# Fitting a nanobody to an acidic site on an actinomycete secreted protein

How can a binder cover greasy side chains without stranding the charges beside them? This site on a secreted protein from Actinomycetes mixes valine, alanine and methionine with aspartate and glutamate, whose carboxylates need polar partners when they lose contact with water.

Target sequence: MDAEIARVVQATGVAWDSMVRAFEAAGGAESSHADLAAAVHPLMVGSGVDNPGWWGQGATVAYEKQIGRRVTGQSSAGDFQVAASRTVDAKTTAGLAGDDSPAAVRDRVGAVITGDATVCLVGEPRVSDTPKRSYWRCSLEDGASLEVAVAPKNQTRVTVTLTVSDMVSAEQRETMRAVLKEILAGL

Starting nanobody: QVQLQQSGGGLVQAGGSLRLSCAASGRSISIYNTGWFRQAPGKEREFVGGIEPLSGSTTYADSVRGRFTISRDDAKATVYLQMNSLKPEDTAVYYCATRIGLFPLTSSTQKGIWGQGTQVTVSS

Backbone model:
């Protein structure tokens, strides 16, 4: 469940399916944002939330994302991004058992990606560290950017997040989502 | 790593047909851009046609449009090049190539993994 959908459901107590039925009855993808917001507004009022207009707008944005009329991470310039993550064992992920720091895992994941001839990198990868995360970044041949972020999860595990940004279409984003999941599965 | 194994070439008379295969090992082929290229003796490797990830949308060079068809079998991790109405000028070594990428694979200078090549000879 999308985090925005979950937040609306949790705050209002209105089932998402009920909101979707209201949107579809109003014409769904054929209706304006304003008409969709108006269609869900009675459900928000009936739920008793303090600001039904605000929650109705949030629900409408979430619905538009679900039907592809608005995309997560889409800027006003039309850029697209996608992320996928996996929580993995810090000592054994991406190769030989070794140093379990986020930086060490980041370096091993970076090496897996650099060694994958189907991932067409341009230039040298760049690394950086913050108190919370270790990063590896590189450009792709087609103009997009790839980022590895590794953060602690607990004493033995880390979360590896792969992000591709600067894509030009939702189709590219969905293709890359599948790619990122396949890379993560191989770690 | 992904490896590509090609098969299906040979000698055929003008007007005949052949189907080339490009099988990927170790991964689904549906998430990659796959392209077919060919190289005749003394010429540069040229684009023949390609198939986009997921959608399966295909693109062809003008010289083969209407005669060649690319298809993909996801269960077998294989891309096919069906070549019909073959002409002597189609004689070449045919290569498949695949890559993760945001745009169709249409140039032999784009990075990727290449198959070993398959000779196709069309006699008159």

Numbering is sequential along each chain and follows no antibody scheme. All structures and effects on binding here are computed predictions, not measurements.

Initially, the nanobody's CDR1 loop lies near target Asp116 and Glu182, CDR2 meets target Thr175, and CDR3 reaches from target Thr118 to Asp142 and Gln172. Each variant is compared with the parent sequence, the best design so far. Residues belong to the nanobody unless marked as the target's.

## 1. Positions 31, 99 and 103

With methionine in place of Ile31, tyrosine in place of Arg99 and lysine in place of Phe103, the modelled interaction gets much weaker. No reliable placement emerges. In the parent, Arg99 forms salt bridges with target Glu141 and Asp142, which neutral tyrosine cannot do, though the other substitutions may also contribute.

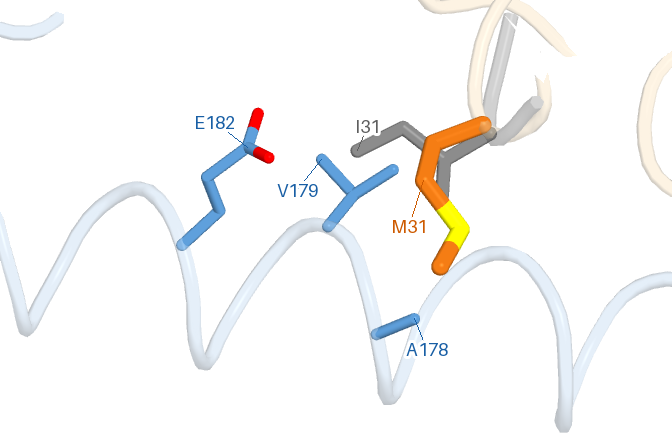
Methionine (new, orange) in place of Ile31 (old, gray), with target Ala178, Val179 and Glu182 in blue. These views use one predicted model apiece and draw its polar contacts as dashes; the description keeps to bonds found in a majority of the models.

## 2. Position 111

Serine in place of Lys111 is expected to help, and it enters the parent sequence. Lysine rests against target Cys120 and Glu141 and hydrogen-bonds to the backbone of target Leu121. Serine keeps the cysteine contact and hydrogen-bonds to the glutamate through both backbone and side chain. A short polar group may fit here better than a long, charged one.

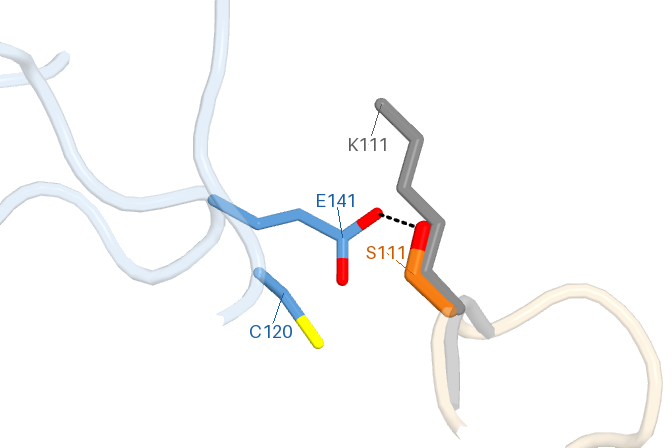
Serine in place of Lys111, overlaid beside target Cys120 and Glu141.

## 3. Positions 27, 54 and 110

A variant with proline in place of Arg27, tryptophan in place of Leu54 and methionine in place of Gln110 is expected to be a much weaker binder. Its position on the target is uncertain. Proline cannot keep arginine's salt bridge to target Asp116, and tryptophan may crowd target Thr175, but these effects cannot be separated.

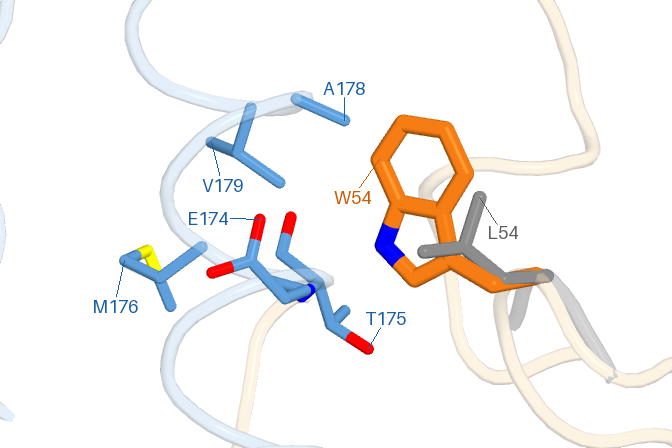
Tryptophan in place of Leu54, laid onto the parent's pose near target Thr175 and Ala178.

## 4. Positions 102 and 103

Tyrosine in place of Leu102, together with methionine in place of Phe103, is expected to hurt greatly. No dependable complex is predicted. The parent's leucine nestles among target Asp142, Met167 and Gln172 while its backbone makes hydrogen bonds, an arrangement that a larger ring might disrupt.

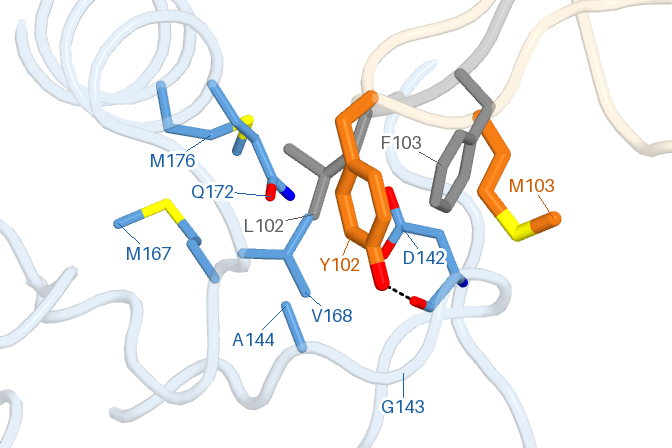
Tyrosine in place of Leu102 and methionine in place of Phe103, near target Asp142, Met167 and Gln172.

## 5. Positions 31, 32 and 113

With threonine in place of Ile31, arginine in place of Tyr32 and valine in place of Ile113, the modelled interaction gets stronger. All three are carried forward.

Where tyrosine only leans on target Thr118, arginine also hydrogen-bonds to it and forms salt bridges with target Asp116 and Glu182. Threonine gives up contact with target Val179 but hydrogen-bonds to the same glutamate, while valine keeps isoleucine's contacts with target Ala117 and Thr118. The nanobody shifts, moving Leu54 from target Thr175 to Ala178. Better pairing with the acids plausibly explains the gain, though no substitution is isolated.

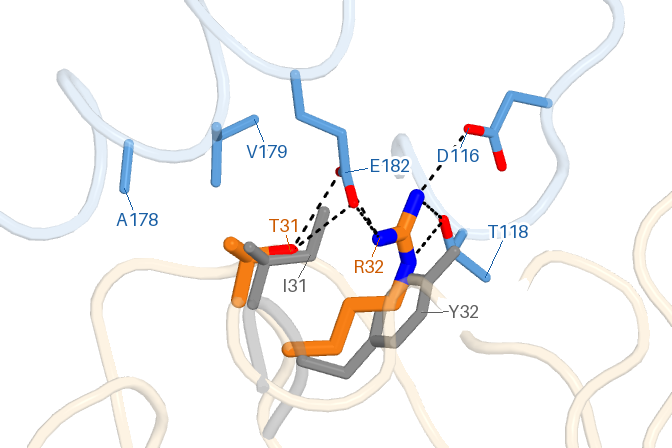
Threonine in place of Ile31 and arginine in place of Tyr32, overlaid near target Asp116, Thr118 and Glu182.

## 6. Positions 100 and 111

Arginine in place of both Ile100 and Ser111 makes the modelled interaction much weaker, leaving no trustworthy pose. Ile100 normally lies against target Met176 and Val179. Even on an acidic surface, a charge probably suits this nonpolar patch poorly, and Ser111's hydroxyl is removed too.

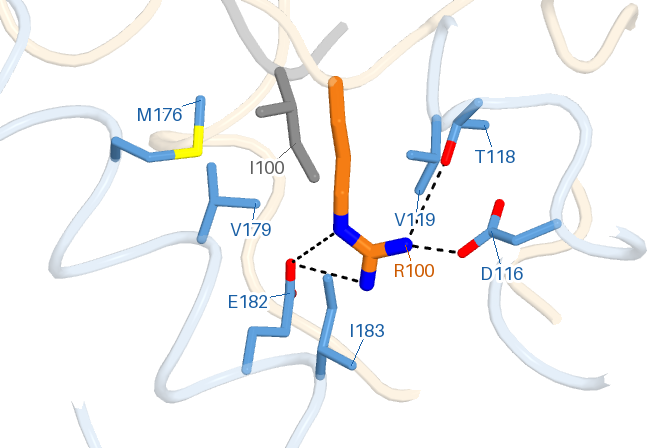
Arginine in place of Ile100, near target Thr118, Met176 and Val179.

## 7. Positions 32, 109 and 111

Tyrosine in place of Arg32, glutamate in place of Thr109 and proline in place of Ser111 are together expected to hurt badly. In a shifted pose, tyrosine lacks arginine's salt bridges and glutamate finds no lasting partner. Proline, with neither a backbone NH nor a hydroxyl, loses the hydrogen bonds to target Glu141.

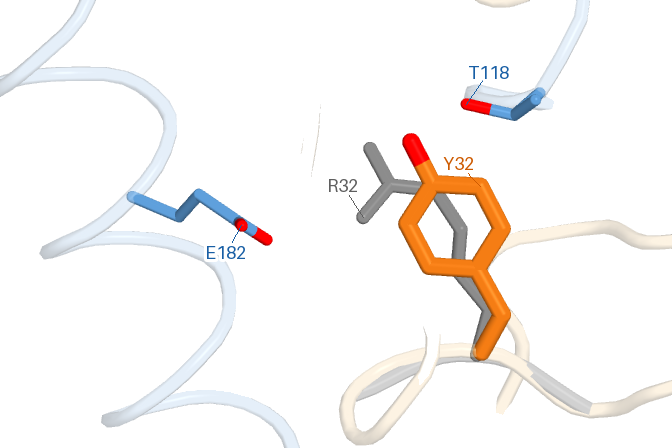
Tyrosine in place of Arg32, overlaid near target Thr118 and Glu182.

## 8. Positions 29 and 101

A variant with leucine in place of Ile29 and serine in place of Gly101 is expected to be a stronger binder, and it becomes the parent sequence. Glycine only grazes target Asp142, whereas serine hydrogen-bonds to it, although Ser111 loses its backbone bond to target Glu141. Position 29 makes no consistent contact before or after, so serine is the likelier contributor, but an indirect effect of leucine remains possible.

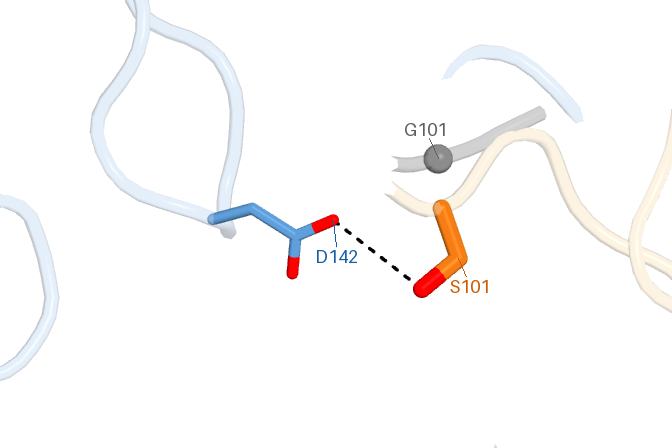
Serine in place of Gly101, overlaid beside target Asp142.

## 9. Positions 32, 98 and 104

With glycine in place of Arg32, asparagine in place of Thr98 and glutamate in place of Pro104, the modelled interaction gets far weaker. The nanobody cannot be placed with confidence. Removing arginine's salt bridges while adding an acid may spoil the charge match, and losing proline could loosen CDR3.

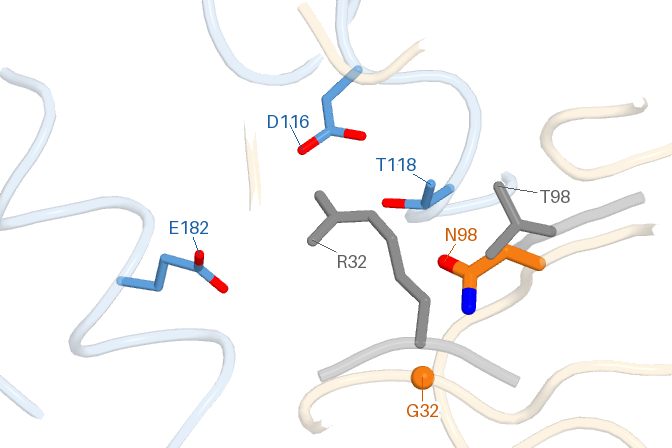
Glycine in place of Arg32 and asparagine in place of Thr98, near target Asp116, Thr118 and Glu182.

## 10. Positions 32, 55 and 102

Glutamine in place of Arg32, proline in place of Ser55 and tyrosine in place of Leu102 are expected to give a far weaker binder. Its pose is unresolved. Glutamine can donate hydrogen bonds but lacks arginine's charge, and tyrosine may again be too bulky.

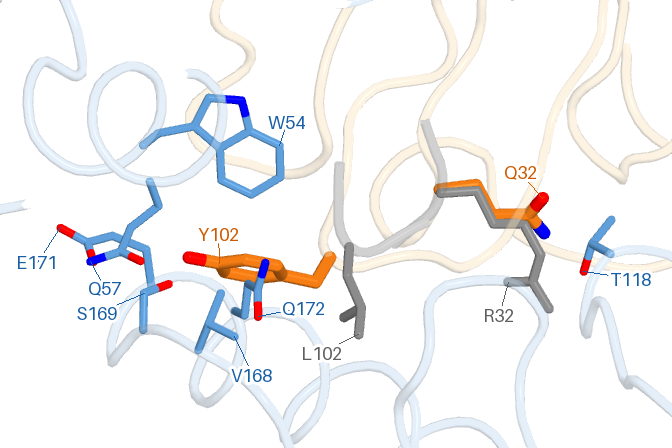
Tyrosine in place of Leu102 and glutamine in place of Arg32, laid onto the parent's pose with target Thr118, Val168 and Gln172.

## 11. Positions 32 and 113

Tyrosine in place of Arg32 and isoleucine in place of Val113 make the modelled interaction much weaker. The pose shifts, yet position 113 keeps its partners, while position 32 loses its salt bridges and hydrogen bond. This points to arginine's importance without proving it.

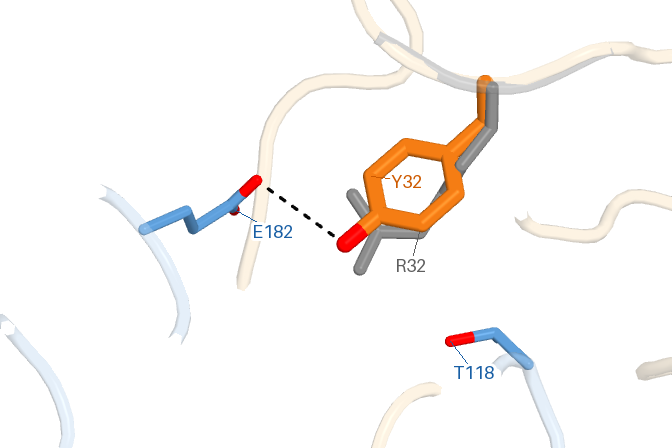
Tyrosine in place of Arg32, overlaid beside target Thr118 and Glu182.

## 12. Position 103

Glycine in place of Phe103 is expected to hurt greatly. The ring's contact with target Asp142 disappears, as does Leu54's with target Ala178. Phenylalanine may both cover the surface and steady the loop, which flexible glycine would do poorly.

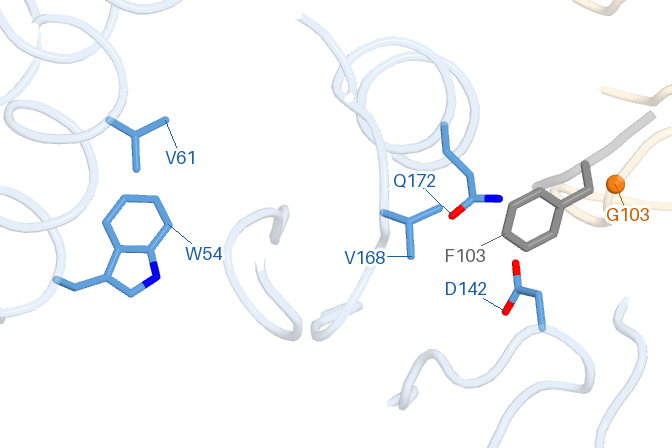
Glycine in place of Phe103, near target Val61, Asp142 and Val168.

## 13. Positions 32, 111 and 113

With tyrosine in place of Arg32, arginine in place of Ser111 and isoleucine in place of Val113, the variant is expected to be a much weaker binder. Position 32 again loses its salt bridges, and Arg111 bonds to the backbone of target Leu121 instead of pairing with target Glu141. Net charge is unchanged, suggesting that where a charge sits matters.

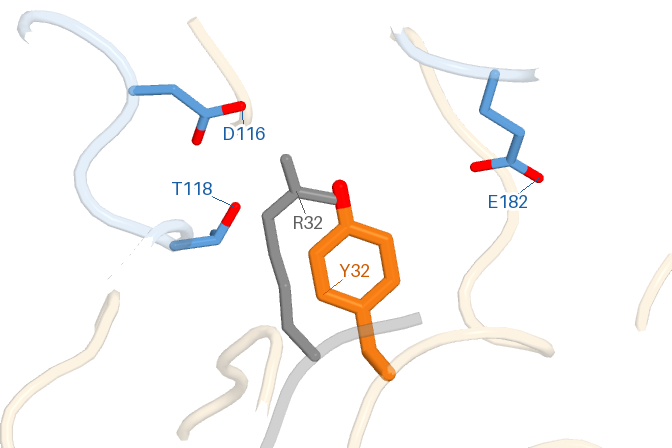
Tyrosine in place of Arg32, near target Asp116, Thr118 and Glu182.

## 14. Position 102

Asparagine in place of Leu102 makes the modelled interaction weaker. Leucine's contacts with target Asp142, Gln172 and Met176 vanish, including its backbone hydrogen bonds. As the pose shifts, Arg99 loses its salt bridge to target Asp142, and Glu52 approaches the like-charged target Glu171. The side chains are similar in size, so leucine's nonpolar character probably helps seat the loop.

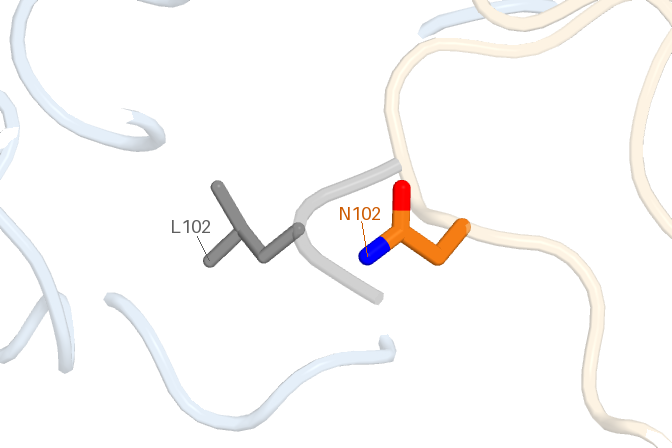
Asparagine in place of Leu102, overlaid with no target residue close enough to draw.

## 15. Position 101

Asparagine in place of Ser101 is expected to hurt severely. It trades serine's hydrogen bond to target Asp142 for one to the backbone of target Cys120. The nanobody moves, again breaking Arg99's bridge to that aspartate and bringing Glu52 near target Glu171. The new bond apparently comes at the expense of the surrounding fit.

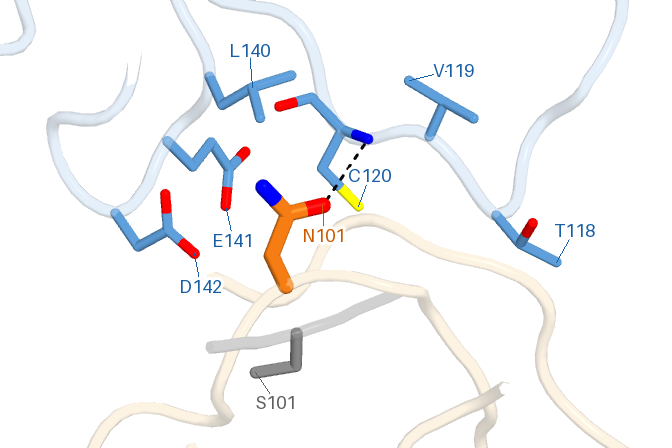
Asparagine in place of Ser101, near target Cys120, Glu141 and Asp142.

## 16. Position 31

With serine in place of Thr31, the modelled interaction gets weaker. The hydrogen bond to target Glu182 survives, but packing against that residue and target Ala178 does not. Threonine's extra methyl group seems to fill useful space.

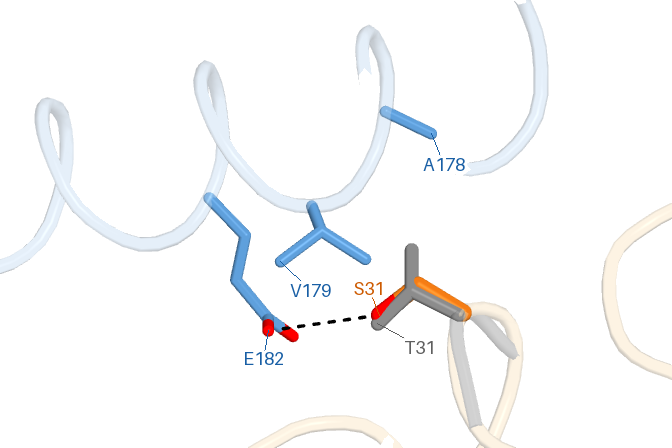
Serine in place of Thr31, overlaid near target Ala178, Val179 and Glu182.

## 17. Positions 31, 102 and 107

Asparagine in place of Thr31, aspartate in place of Leu102 and arginine in place of Ser107 are expected to yield a much weaker binder. No convincing pose is available to explain this. Repulsion between the new aspartate and target Asp142 is one possibility, and loss of threonine's packing is another.

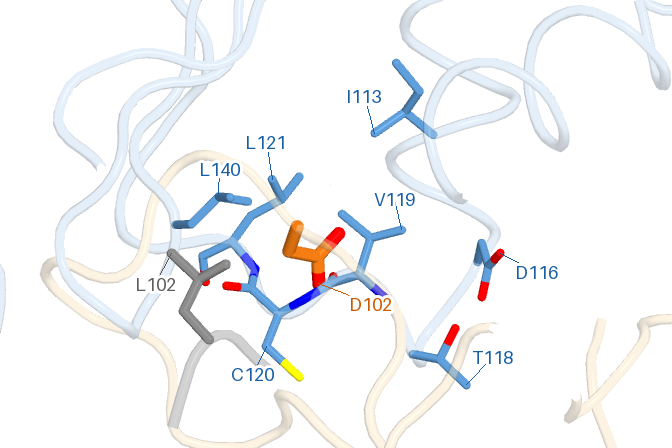
Aspartate in place of Leu102, laid onto the parent's pose with target Asp116, Thr118 and Cys120.

## What this target wants

The best design comes from variant 8 and is expected to be a much stronger binder than the start. It carries Leu29, Thr31, Arg32, Ser101, Ser111 and Val113.

Final sequence: QVQLQQSGGGLVQAGGSLRLSCAASGRSLSTRNTGWFRQAPGKEREFVGGIEPLSGSTTYADSVRGRFTISRDDAKATVYLQMNSLKPEDTAVYYCATRISLFPLTSSTQSGVWGQGTQVTVSS

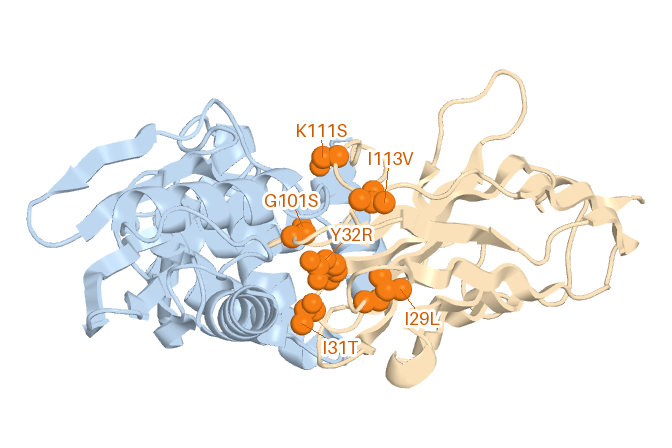
The final complex, with the target pale blue, the nanobody pale orange and substituted side chains as orange spheres.

The predictions favor arginines placed directly against the acids: Arg27 at target Asp116, Arg32 between target Asp116 and Glu182, and Arg99 at target Glu141 and Asp142. Beside them, they favor small hydroxyl side chains, with Thr31, Ser101 and Ser111 bonding to target Glu182, Asp142 and Glu141, respectively.

Nonpolar residues complete the modelled interface. Ile100 covers target Val119 and Val179, Leu102 meets target Gln172 and Met176, and Phe103 lies against target Asp142. The predictions argue against making position 102 polar, stripping the side chain from 103, putting asparagine at 101 or trimming Thr31 to serine. Less directly, variants with several substitutions suggest keeping the paired arginines and avoiding added charge at 100 or 102.